Student: One aspartate in a loop of this target catches my eye, because a lone negative charge at a binding site asks for a particular kind of partner. The target is a glycosyl transferase family 28 C-terminal domain-containing protein from Lactobacillales, and the binder is an 81-residue minibinder.
Target sequence: MIFVTLGSQKFQFDRLLKELDQLKSQQIITQEIFAQVGFSEYEPQFFDSERFVDRETFQNKMDKAELVITHGGTGAIITALKKEKKVIAVPRKKEFGEHVDDHQEQIVASFSTSKYILGVNDMSELEQAITEANSFQFKKFISNNKKFVEALISIINDTK
Starting binder sequence: ESIEELEEELLELLEDEEEREWGLRTYFFLVDLAEQDEEVEEVVKEILRALIKNKASAKQYKKIYKQLKSAFFPYEIFPNQ

Predicted starting complex, target first:
């Protein structure tokens, strides 16, 4: 199963959903897809989707996933990497109305350069990335949540 | 309170175009990080509460945004080893 998760922020990612739907309709993707689509406006016709899922359902989909396709959010990427999943990340772009700026491009590039994920900028590359993920040697990501939280707390202290 | 409730309070404080630009960039970066788990979400909520309480300026939002960008763009983000 492929688990697609696009976050809960008030931004559409129709570009990604349309590409996945096309690849599924053409039977290029034969795996089952489940997509948590958030505020996206496009309604997939060839795979199951829901706008939002509760924590139990999210966890169940994540656990069953053989591949996770997500946006370029640090939180979404780390969540999948903590579960030792193969990850494809597609950065949201301002020009397509997918976010307020292009900051996700740098996030995806950082994780991809380190070989933790496969990054995809152009939808024409998505099919190849899905195929490549089957054999790609993903580097094991070891997260330390304490250090992550400490970095954020340091920012809090600088804000006060 | 929820992140959505904090969003409403924070966005009502953004008065000019520069505050809105940097305030929105900072807010959505933080909310994206909160998607990881409840512990990170609670810390993000504390940051949002502080921004609201202090009526953060455009300069403060820009500084925080640059700190967030610097903290989370290096290779091998927060490895345990």
């Amino acid at each position: 199963m492929i688990f697609v998760t696009l976050g809960s922020q008030k931004f559409q990612f129709d570009r990604l959903l349309k590409e996945l739907d096309q690849l599924k309709s053409q039977q290029i993707i034969t795996q089952e897809i489940f997509a948590q689509v958030g505020f996206s406006e496009y309604e997939p016709q060839f795979f199951d989707s829901e706008r939002f899922v509760d924590r139990e359902t999210f966890q169940n989909k994540m656990d069953k996933a053989e591949l996770v396709i997500t946006h370029g959010g640090t939180g979404a990427i780390i969540t999948a990497l903590k579960k030792e999943k193969k990850v494809i990340a597609v950065p949201r772009k301002k020009e397509f109305g997918e976010h307020v700026d292009d900051h996700q491009e740098q996030i995806v590039a950082s994780f991809s350069t380190s070989k933790y994920i496969l990054g995809v900028n152009d939808m024409s590359e998505l099919e190849q990335a899905i195929t490549e993920a089957n054999s790609f040697q993903f580097k094991k990501f070891i997260s330390n949540n304490k250090k992550f939280v400490e970095a954020l707390i340091s920012i809090i202290n600088d804000t006060k | 309170e929820s992140i959505e409730e904090l969003e409403e309070e924070l966005l009502e404080l953004l008065e000019d175009e520069e505050e809105r630009e940097w305030g929105l960039r900072t807010y959505f970066f933080l909310v994206d990080l909160a998607e990881q788990d409840e512990e990170v979400e609670e810390v993000v909520k504390e940051i949002l509460r502080a921004l609201i309480k202090n009526k953060a300026s455009a300069k403060q939002y820009k500084k925080i945004y640059k700190q967030l960008k610097s903290a989370f763009f290096p290779y091998e983000i927060f490895p345990n080893q």
The aspartate is the target's Asp101. What does the starting design put against it?

Tutor: The binder's Arg25, on helix 2, which packs on Asp101 and forms a salt bridge with it. Nearby on that helix, the binder's Phe28 sits on the target's Gln9, Phe11, His99 and Val100, and the binder's Asp32 reaches the loop at Gly73 and Thr74. The binder's helices 3 and 4 cover a greasier surface that includes the target's Phe148, Leu152, Ile155 and Ile156. Bear in mind that nobody has measured any of this: the structures and the binding outcomes are all computed.

Student: Let me start on helix 4 of the binder, with phenylalanine 72 to isoleucine. What happens?

Tutor: Predicted binding is about the same, so the baseline stays as it is. The binder's Phe72 packs on the target's Phe148 and Leu152; Ile72 keeps Phe148, drops Leu152 and picks up Thr74. Both side chains are greasy, which may be why the exchange costs little.

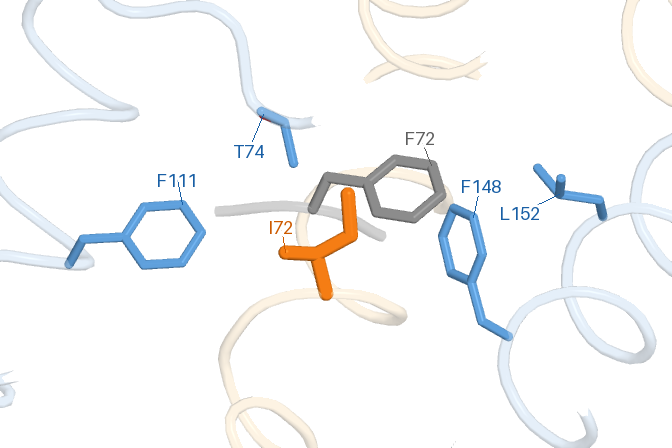
Close-up of phenylalanine 72 to isoleucine, with the old side chain in gray, the new one in orange and the target's Thr74, Phe111, Phe148 and Leu152 in blue. Dashes in these pictures mark polar contacts in a single prediction; the discussion ignores those that don't recur across predictions.

Student: Near the binder's C-terminus, a loop carries Phe78. How does phenylalanine 78 to tyrosine do?

Tutor: Predicted binding is stronger, and Tyr78 joins the baseline. The old ring packs on the target's Phe148; the new one touches that residue and the target's Ile78 as well. Tyrosine keeps an aromatic ring while adding a polar group, which plausibly suits a loop at the rim. The contacts show no hydrogen bond from it, though, so the source of the gain stays uncertain.

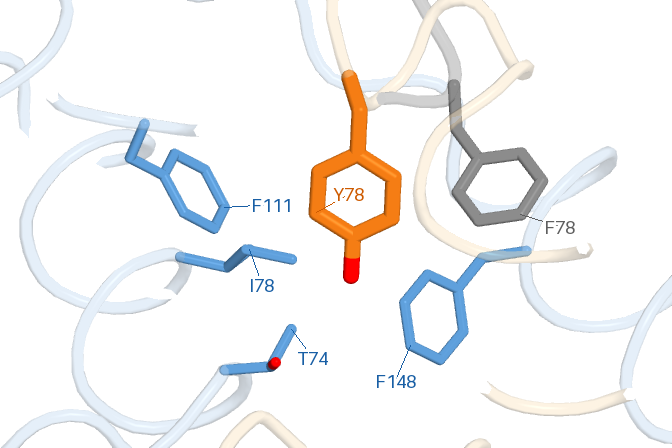
Close-up of phenylalanine 78 to tyrosine, with the old binder laid onto the new pose and the target's Thr74, Ile78, Phe111 and Phe148 shown.

Student: Next come two mutations together: phenylalanine 28 to tyrosine on helix 2, and phenylalanine 73 to methionine in the loop after helix 4. Where does that design land?

Tutor: It comes out ahead of the baseline in the prediction, and both mutations are carried forward. Tyr28 still packs on the target's Phe11, His99 and Val100, but gives up Lys10. Met73 packs on the target's Gln106 and Ile107, where Phe73 touches Ser110. Flexible, greasy methionine may fit that spot well, but neither mutation is tried alone here, so the credit can't be divided.

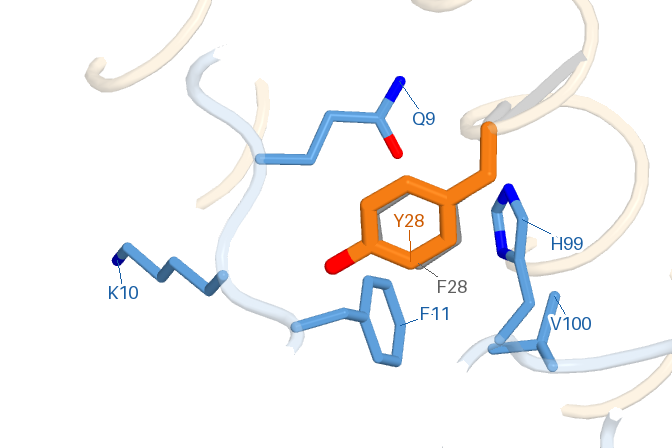
Close-up of phenylalanine 28 to tyrosine beside the target's Gln9, Lys10, Phe11, His99 and Val100.

Student: Back to Asp101. Suppose arginine 25 becomes lysine, which is also positive, and proline 79, in the C-terminal loop, becomes glycine.

Tutor: This design ranks lower than the baseline, and neither mutation is kept. Lys25 holds the salt bridge with the target's Asp101 but loses the packing that Arg25 has. Pro79 makes only a marginal contact with the target's Ile142, and Gly79 makes none that lasts. The smaller contact at position 25 could matter, but the binder's Asp32 also loses hydrogen bonding to the target's Gly75 and His99, and the pair isn't separated.

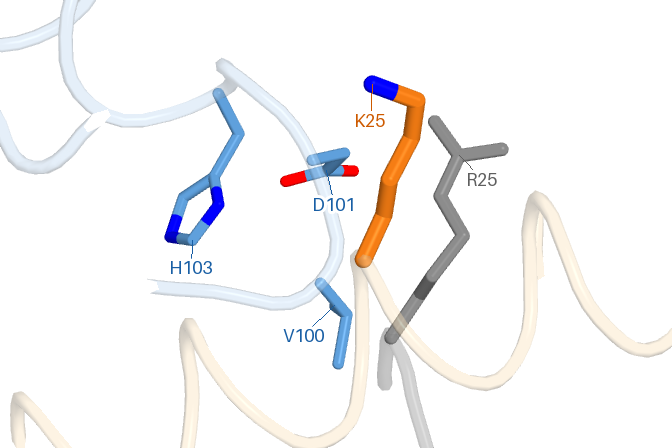
Close-up of arginine 25 to lysine beside the target's Val100, Asp101 and His103.

Student: What about glutamate 35 to phenylalanine on helix 2, combined with isoleucine 64 to tyrosine on helix 4?

Tutor: Predicted affinity decreases, so the baseline keeps Glu35 and Ile64. Glu35 hydrogen-bonds to the target's His71 and packs on Gly75; Phe35 turns to the target's Phe58 and Ala76 instead. At position 64, old and new side chains both pack on the target's Thr159. Losing a polar partner for His71 may hurt, yet with two mutations at once that remains a suspicion.

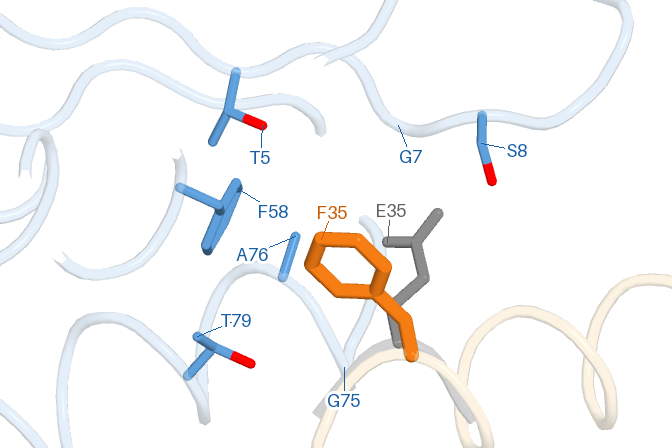
Close-up of glutamate 35 to phenylalanine beside the target's Thr5, Gly7, Ser8, Phe58, Gly75, Ala76 and Thr79.

Student: Position 32, on the same helix, faces a polar corner of the target. What does aspartate 32 to glutamate do?

Tutor: It is predicted to strengthen binding, and Glu32 enters the baseline. Asp32 hydrogen-bonds to the target's Gln9, His99, His103 and Gln104. Glu32 keeps the last three, along with its packing on Gly73 and the backbone pairing with Gly75. Gln9 isn't abandoned, since the binder's Glu35 now bonds to it, letting go of His71. The longer side chain has the same charge and may simply fit better; the contacts alone don't prove it.

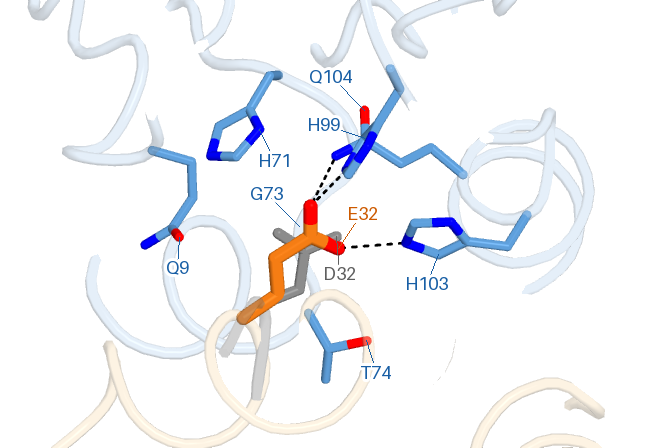
Close-up of aspartate 32 to glutamate beside the target's Gln9, His71, Gly73, Thr74, His99, His103 and Gln104.

Student: Now a reversal of charge opposite Asp101: arginine 25 to glutamate.

Tutor: Predicted binding is far weaker, and Arg25 stays. Glu25 still packs on the target's Asp101, but the salt bridge is gone and two negative charges sit close together. That repulsion is the likely reason. The binder's Tyr65 also loses its hydrogen bond to Asp101, while new hydrogen bonds from the binder's Glu35 and Gln36 don't make up for the damage.

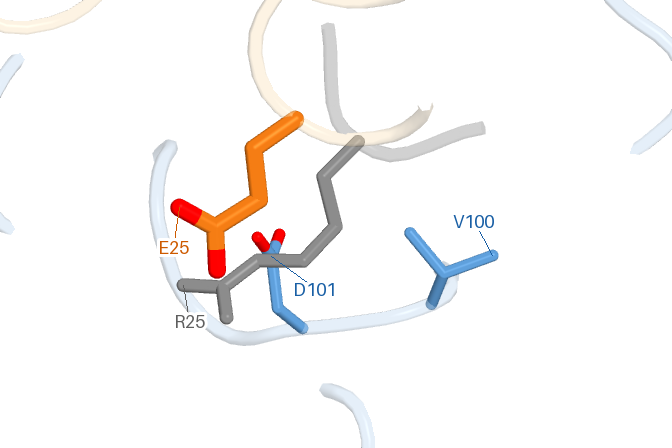
Close-up of arginine 25 to glutamate beside the target's Val100 and Asp101.

Student: Let me try phenylalanine 29 to leucine on helix 2 along with tyrosine 75 to glutamine in the loop after helix 4.

Tutor: The design ranks level with the baseline, which doesn't change. Phe29 packs on the target's His103, whereas Leu29 has only slight contact with His103 and Ile107. Tyr75 has little hold on the target's Ser110 and Ser114; Gln75 gains a hydrogen bond to Ser110. A polar gain may offset a packing loss, but the two effects aren't separated.

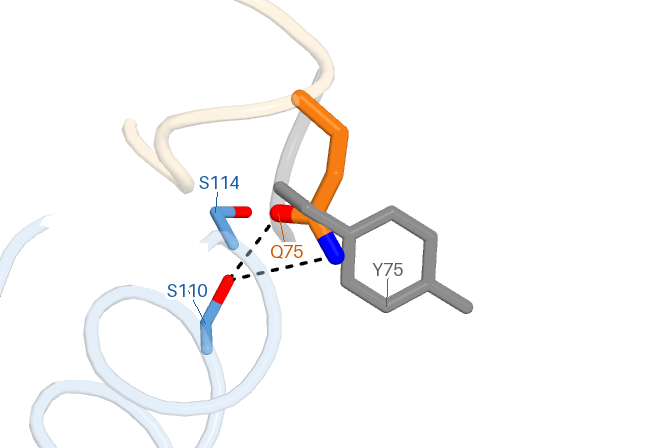
Close-up of tyrosine 75 to glutamine beside the target's Ser110 and Ser114.

Student: And phenylalanine 72 to tyrosine with methionine 73 to leucine?

Tutor: No real change in predicted affinity, so Phe72 and Met73 remain. Tyr72 still packs on the target's Phe148, Ala151 and Leu152, and its side chain adds hydrogen bonds to the backbone of Phe148 and Leu152. Leu73 keeps Gln106 and adds Ile107. These gains look good on paper but bring no predicted advantage; perhaps the similar greasy packing dominates.

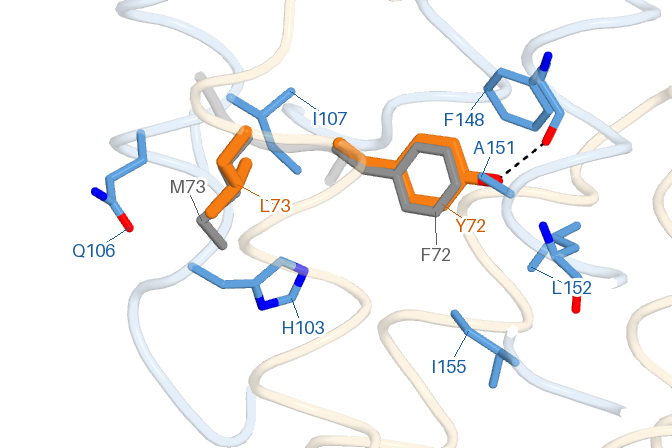
Close-up of phenylalanine 72 to tyrosine and methionine 73 to leucine beside the target's His103, Gln106, Ile107, Phe148, Ala151, Leu152 and Ile155.

Student: Between helices 2 and 3 of the binder sits Asp37. What if aspartate 37 becomes asparagine?

Tutor: Predicted binding holds steady, and the baseline keeps Asp37. The aspartate has a salt bridge with the target's Lys82 and a hydrogen bond to Asn145. Uncharged Asn37 gives up the first and keeps the second, and the binder's Glu39 also begins to bond to Asn145. That salt bridge seems to be worth little here.

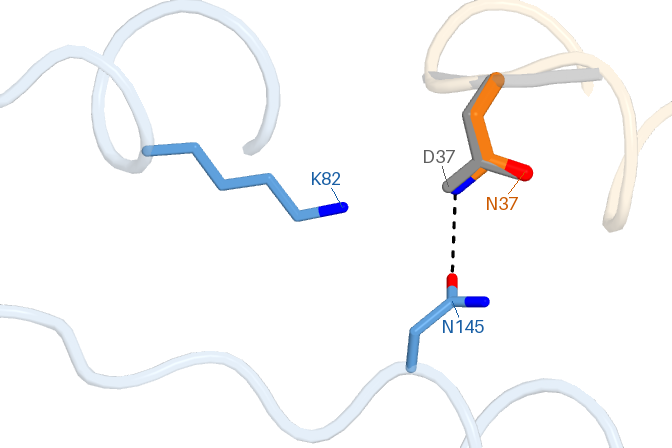
Close-up of aspartate 37 to asparagine beside the target's Lys82 and Asn145.

Student: Position 28 now holds a tyrosine. How does tyrosine 28 to arginine fare?

Tutor: It falls far behind the baseline in the prediction, and Tyr28 stays. Arg28 still packs on the target's Phe11, His99 and Val100, losing only Gln9, so a tally of contacts understates the change. The likelier problem is the kind of side chain: a charged group replaces an aromatic ring next to greasy Phe11 and Val100.

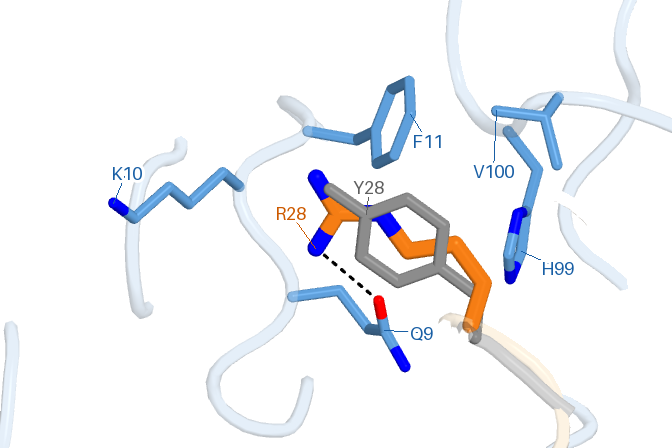
Close-up of tyrosine 28 to arginine beside the target's Gln9, Lys10, Phe11, His99 and Val100.

Student: Here is another pair: glutamine 36 to methionine at the end of helix 2, and methionine 73 back to phenylalanine.

Tutor: The prediction can't tell this design from the baseline, so neither mutation is adopted. Met36 still packs on the target's Ile78 and Phe148 but leaves Gly75. Phe73 packs on the target's Gln106 and Ile107, without the backbone hydrogen bond to Ser110 that Met73 makes. Greasy contact is largely preserved, which may explain the tie, though opposing effects could also cancel.

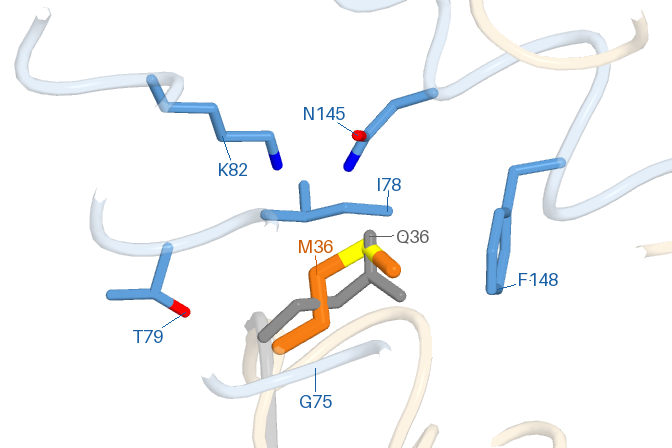
Close-up of glutamine 36 to methionine beside the target's Gly75, Ile78, Thr79, Lys82, Asn145 and Phe148.

Student: On helix 3, what does glutamate 39 to histidine do?

Tutor: It is predicted to weaken binding, so Glu39 is retained. Both the glutamate and the histidine pack on the target's Val149, and no other contact changes. The mutation does remove a negative charge, but the contacts don't explain the drop.

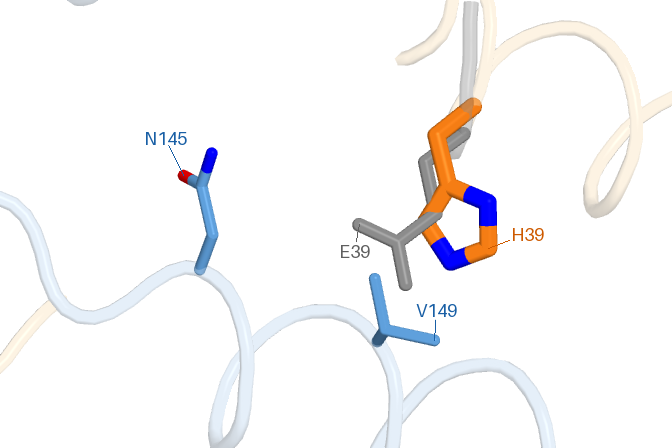
Close-up of glutamate 39 to histidine beside the target's Asn145 and Val149.

Student: Phe29 lies against His103. What about phenylalanine 29 to tryptophan, a larger ring system?

Tutor: Predicted affinity barely moves, and the baseline stays with Phe29. Trp29 keeps the target's His103 and adds Ile107. Meanwhile the binder's Glu35 loses its hydrogen bond to Gln9, and Glu39 gains one to Asn145. Extra aromatic surface doesn't seem to buy anything here.

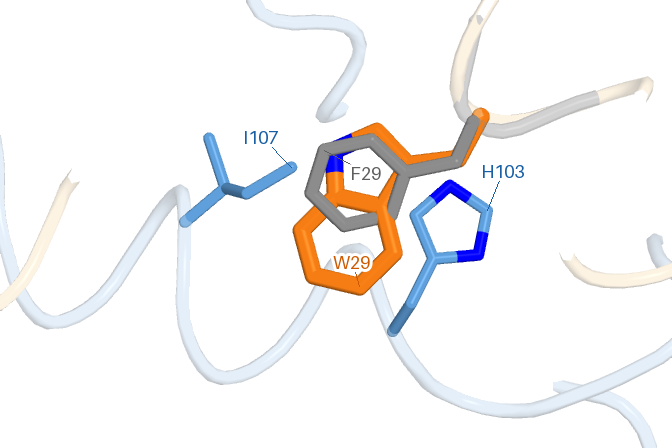
Close-up of phenylalanine 29 to tryptophan beside the target's His103 and Ile107.

Student: Glu32 has many polar partners. What follows from glutamate 32 to proline?

Tutor: Predicted binding drops sharply, and Glu32 is kept. The glutamate's hydrogen bonds to the target's His99, His103 and Gln104 vanish, as do the packing on Gly73 and the backbone pairing with Gly75. Pro32 merely packs on Gln9. Proline has neither a charged side chain nor a backbone NH to offer, so losing that whole network is the probable cause.

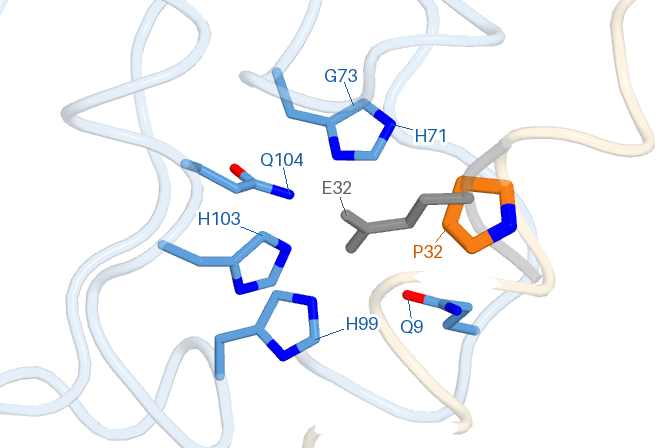
Close-up of glutamate 32 to proline beside the target's Gln9, His71, Gly73, His99, His103 and Gln104.

Student: On helix 4, leucine 68 to isoleucine is a subtle change of shape. Does it register?

Tutor: Not in the prediction: the design is on a par with the baseline, which keeps Leu68. The leucine packs on the target's Ile155, while Ile68 only grazes it. The two side chains are equally greasy and alike in size, which fits the small effect.

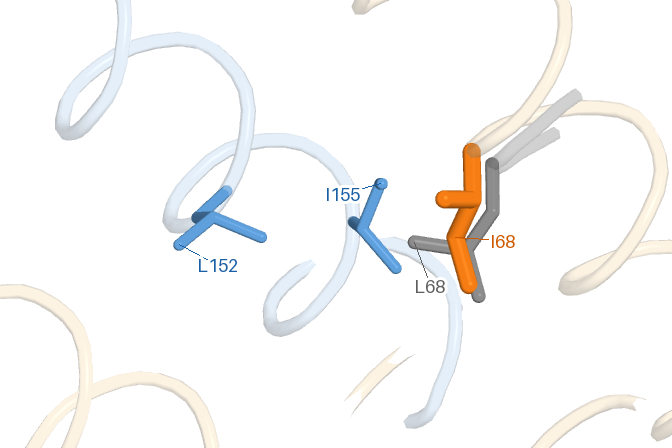
Close-up of leucine 68 to isoleucine beside the target's Leu152 and Ile155.

Student: Helix 3 has two small greasy changes to test together: isoleucine 47 to leucine and alanine 50 to valine.

Tutor: This design ranks higher than the baseline, and both mutations are carried forward. Ile47 packs on the target's Leu152 and Ile156; Leu47 packs on Ile155 and Ile156. Ala50 has only a faint contact with Thr159, while Val50 packs on Thr159 and Lys160. The larger side chain at position 50 may fill space better, but the shared gain can't be assigned to either mutation.

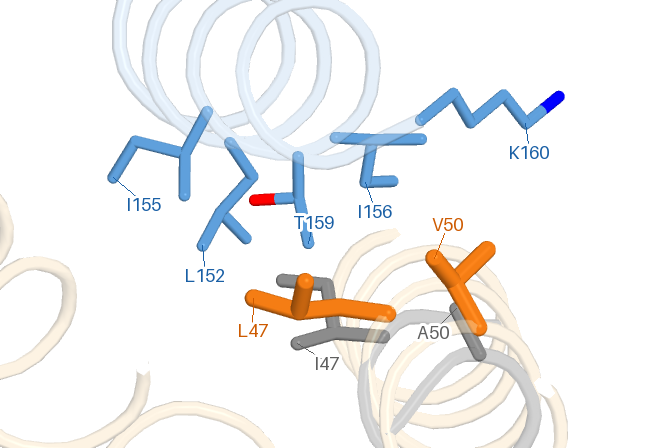
Close-up of isoleucine 47 to leucine and alanine 50 to valine beside the target's Leu152, Ile155, Ile156, Thr159 and Lys160.

Student: With helix 3 altered, aspartate 37 to asparagine can be asked again. Does the new background matter?

Tutor: Apparently not: predicted binding is again about the same, and Asp37 stays. As before, Asn37 loses the salt bridge with the target's Lys82 and keeps the hydrogen bond to Asn145. The binder's Glu39 gains a bond to Asn145, while Val43 loses its packing on Val149. The repeat supports the idea that this charge pair contributes little.

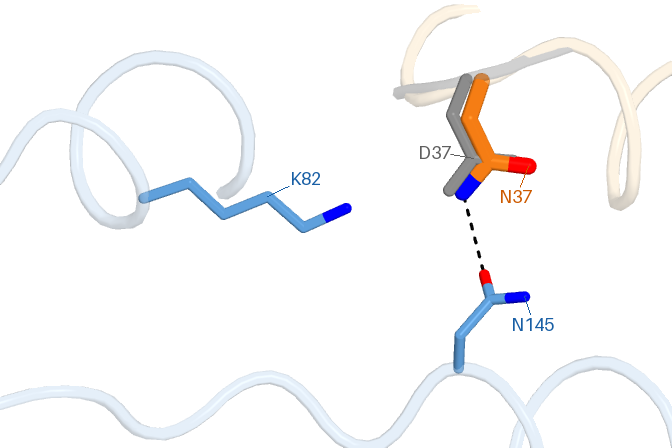
Close-up of aspartate 37 to asparagine, in the background with Leu47 and Val50, beside the target's Lys82 and Asn145.

Student: So which design ends up on top, and what sets it apart from the start?

Tutor: The one with Leu47 and Val50 added. It also carries Tyr28, Glu32, Met73 and Tyr78, its predicted binding is far stronger than the starting design's, and its interface is modelled with confidence.
Final binder sequence: ESIEELEEELLELLEDEEEREWGLRTYYFLVELAEQDEEVEEVVKELLRVLIKNKASAKQYKKIYKQLKSAFMPYEIYPNQ

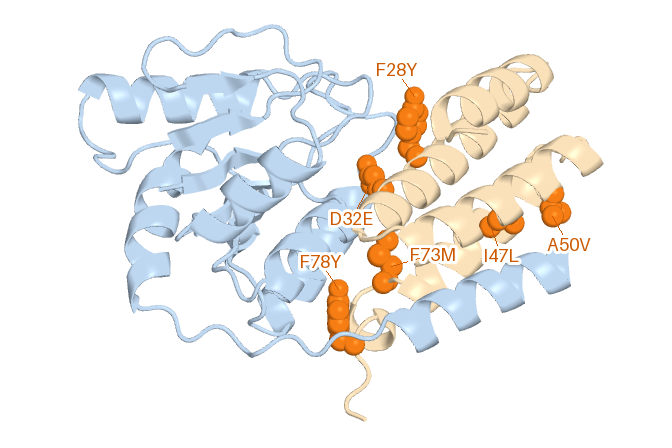
The whole final complex, with the target in pale blue, the binder in pale orange and the side chains that differ from the start as orange spheres.

Student: What, then, does this target want from a binder?

Tutor: The predictions favor a positive charge at binder position 25, facing the target's Asp101. Arginine is the safe choice, a negative side chain is the thing to avoid, and lysine remains unsettled because it is tried only alongside a change at position 79. At position 28 they favor an aromatic ring against the target's Phe11, His99 and Val100, not a charged arginine; whether tyrosine itself beats phenylalanine isn't isolated.

Position 32 wants an acidic side chain for the target's His99, His103 and Gln104, with glutamate predicted ahead of aspartate and proline best avoided. Glutamate is also preferred to histidine at position 39, for reasons the contacts don't reveal. Position 78 favors tyrosine over phenylalanine. Along helix 3, leucine at 47 and valine at 50 do well as a pair against the target's Ile155, Ile156 and Thr159. Phenylalanine at 35 with tyrosine at 64 does poorly as a pair, so treat both with caution.

Other positions look forgiving. Phe72 and Leu68 each accept isoleucine, Phe29 accepts tryptophan, and Asp37 accepts asparagine, all with little predicted change. The broad lesson is to match charge at Asp101, keep the acidic hydrogen-bonding group near the histidines, and cover the greasy helices with greasy side chains. Counting contacts isn't enough, because several mutations that add contacts bring no predicted gain.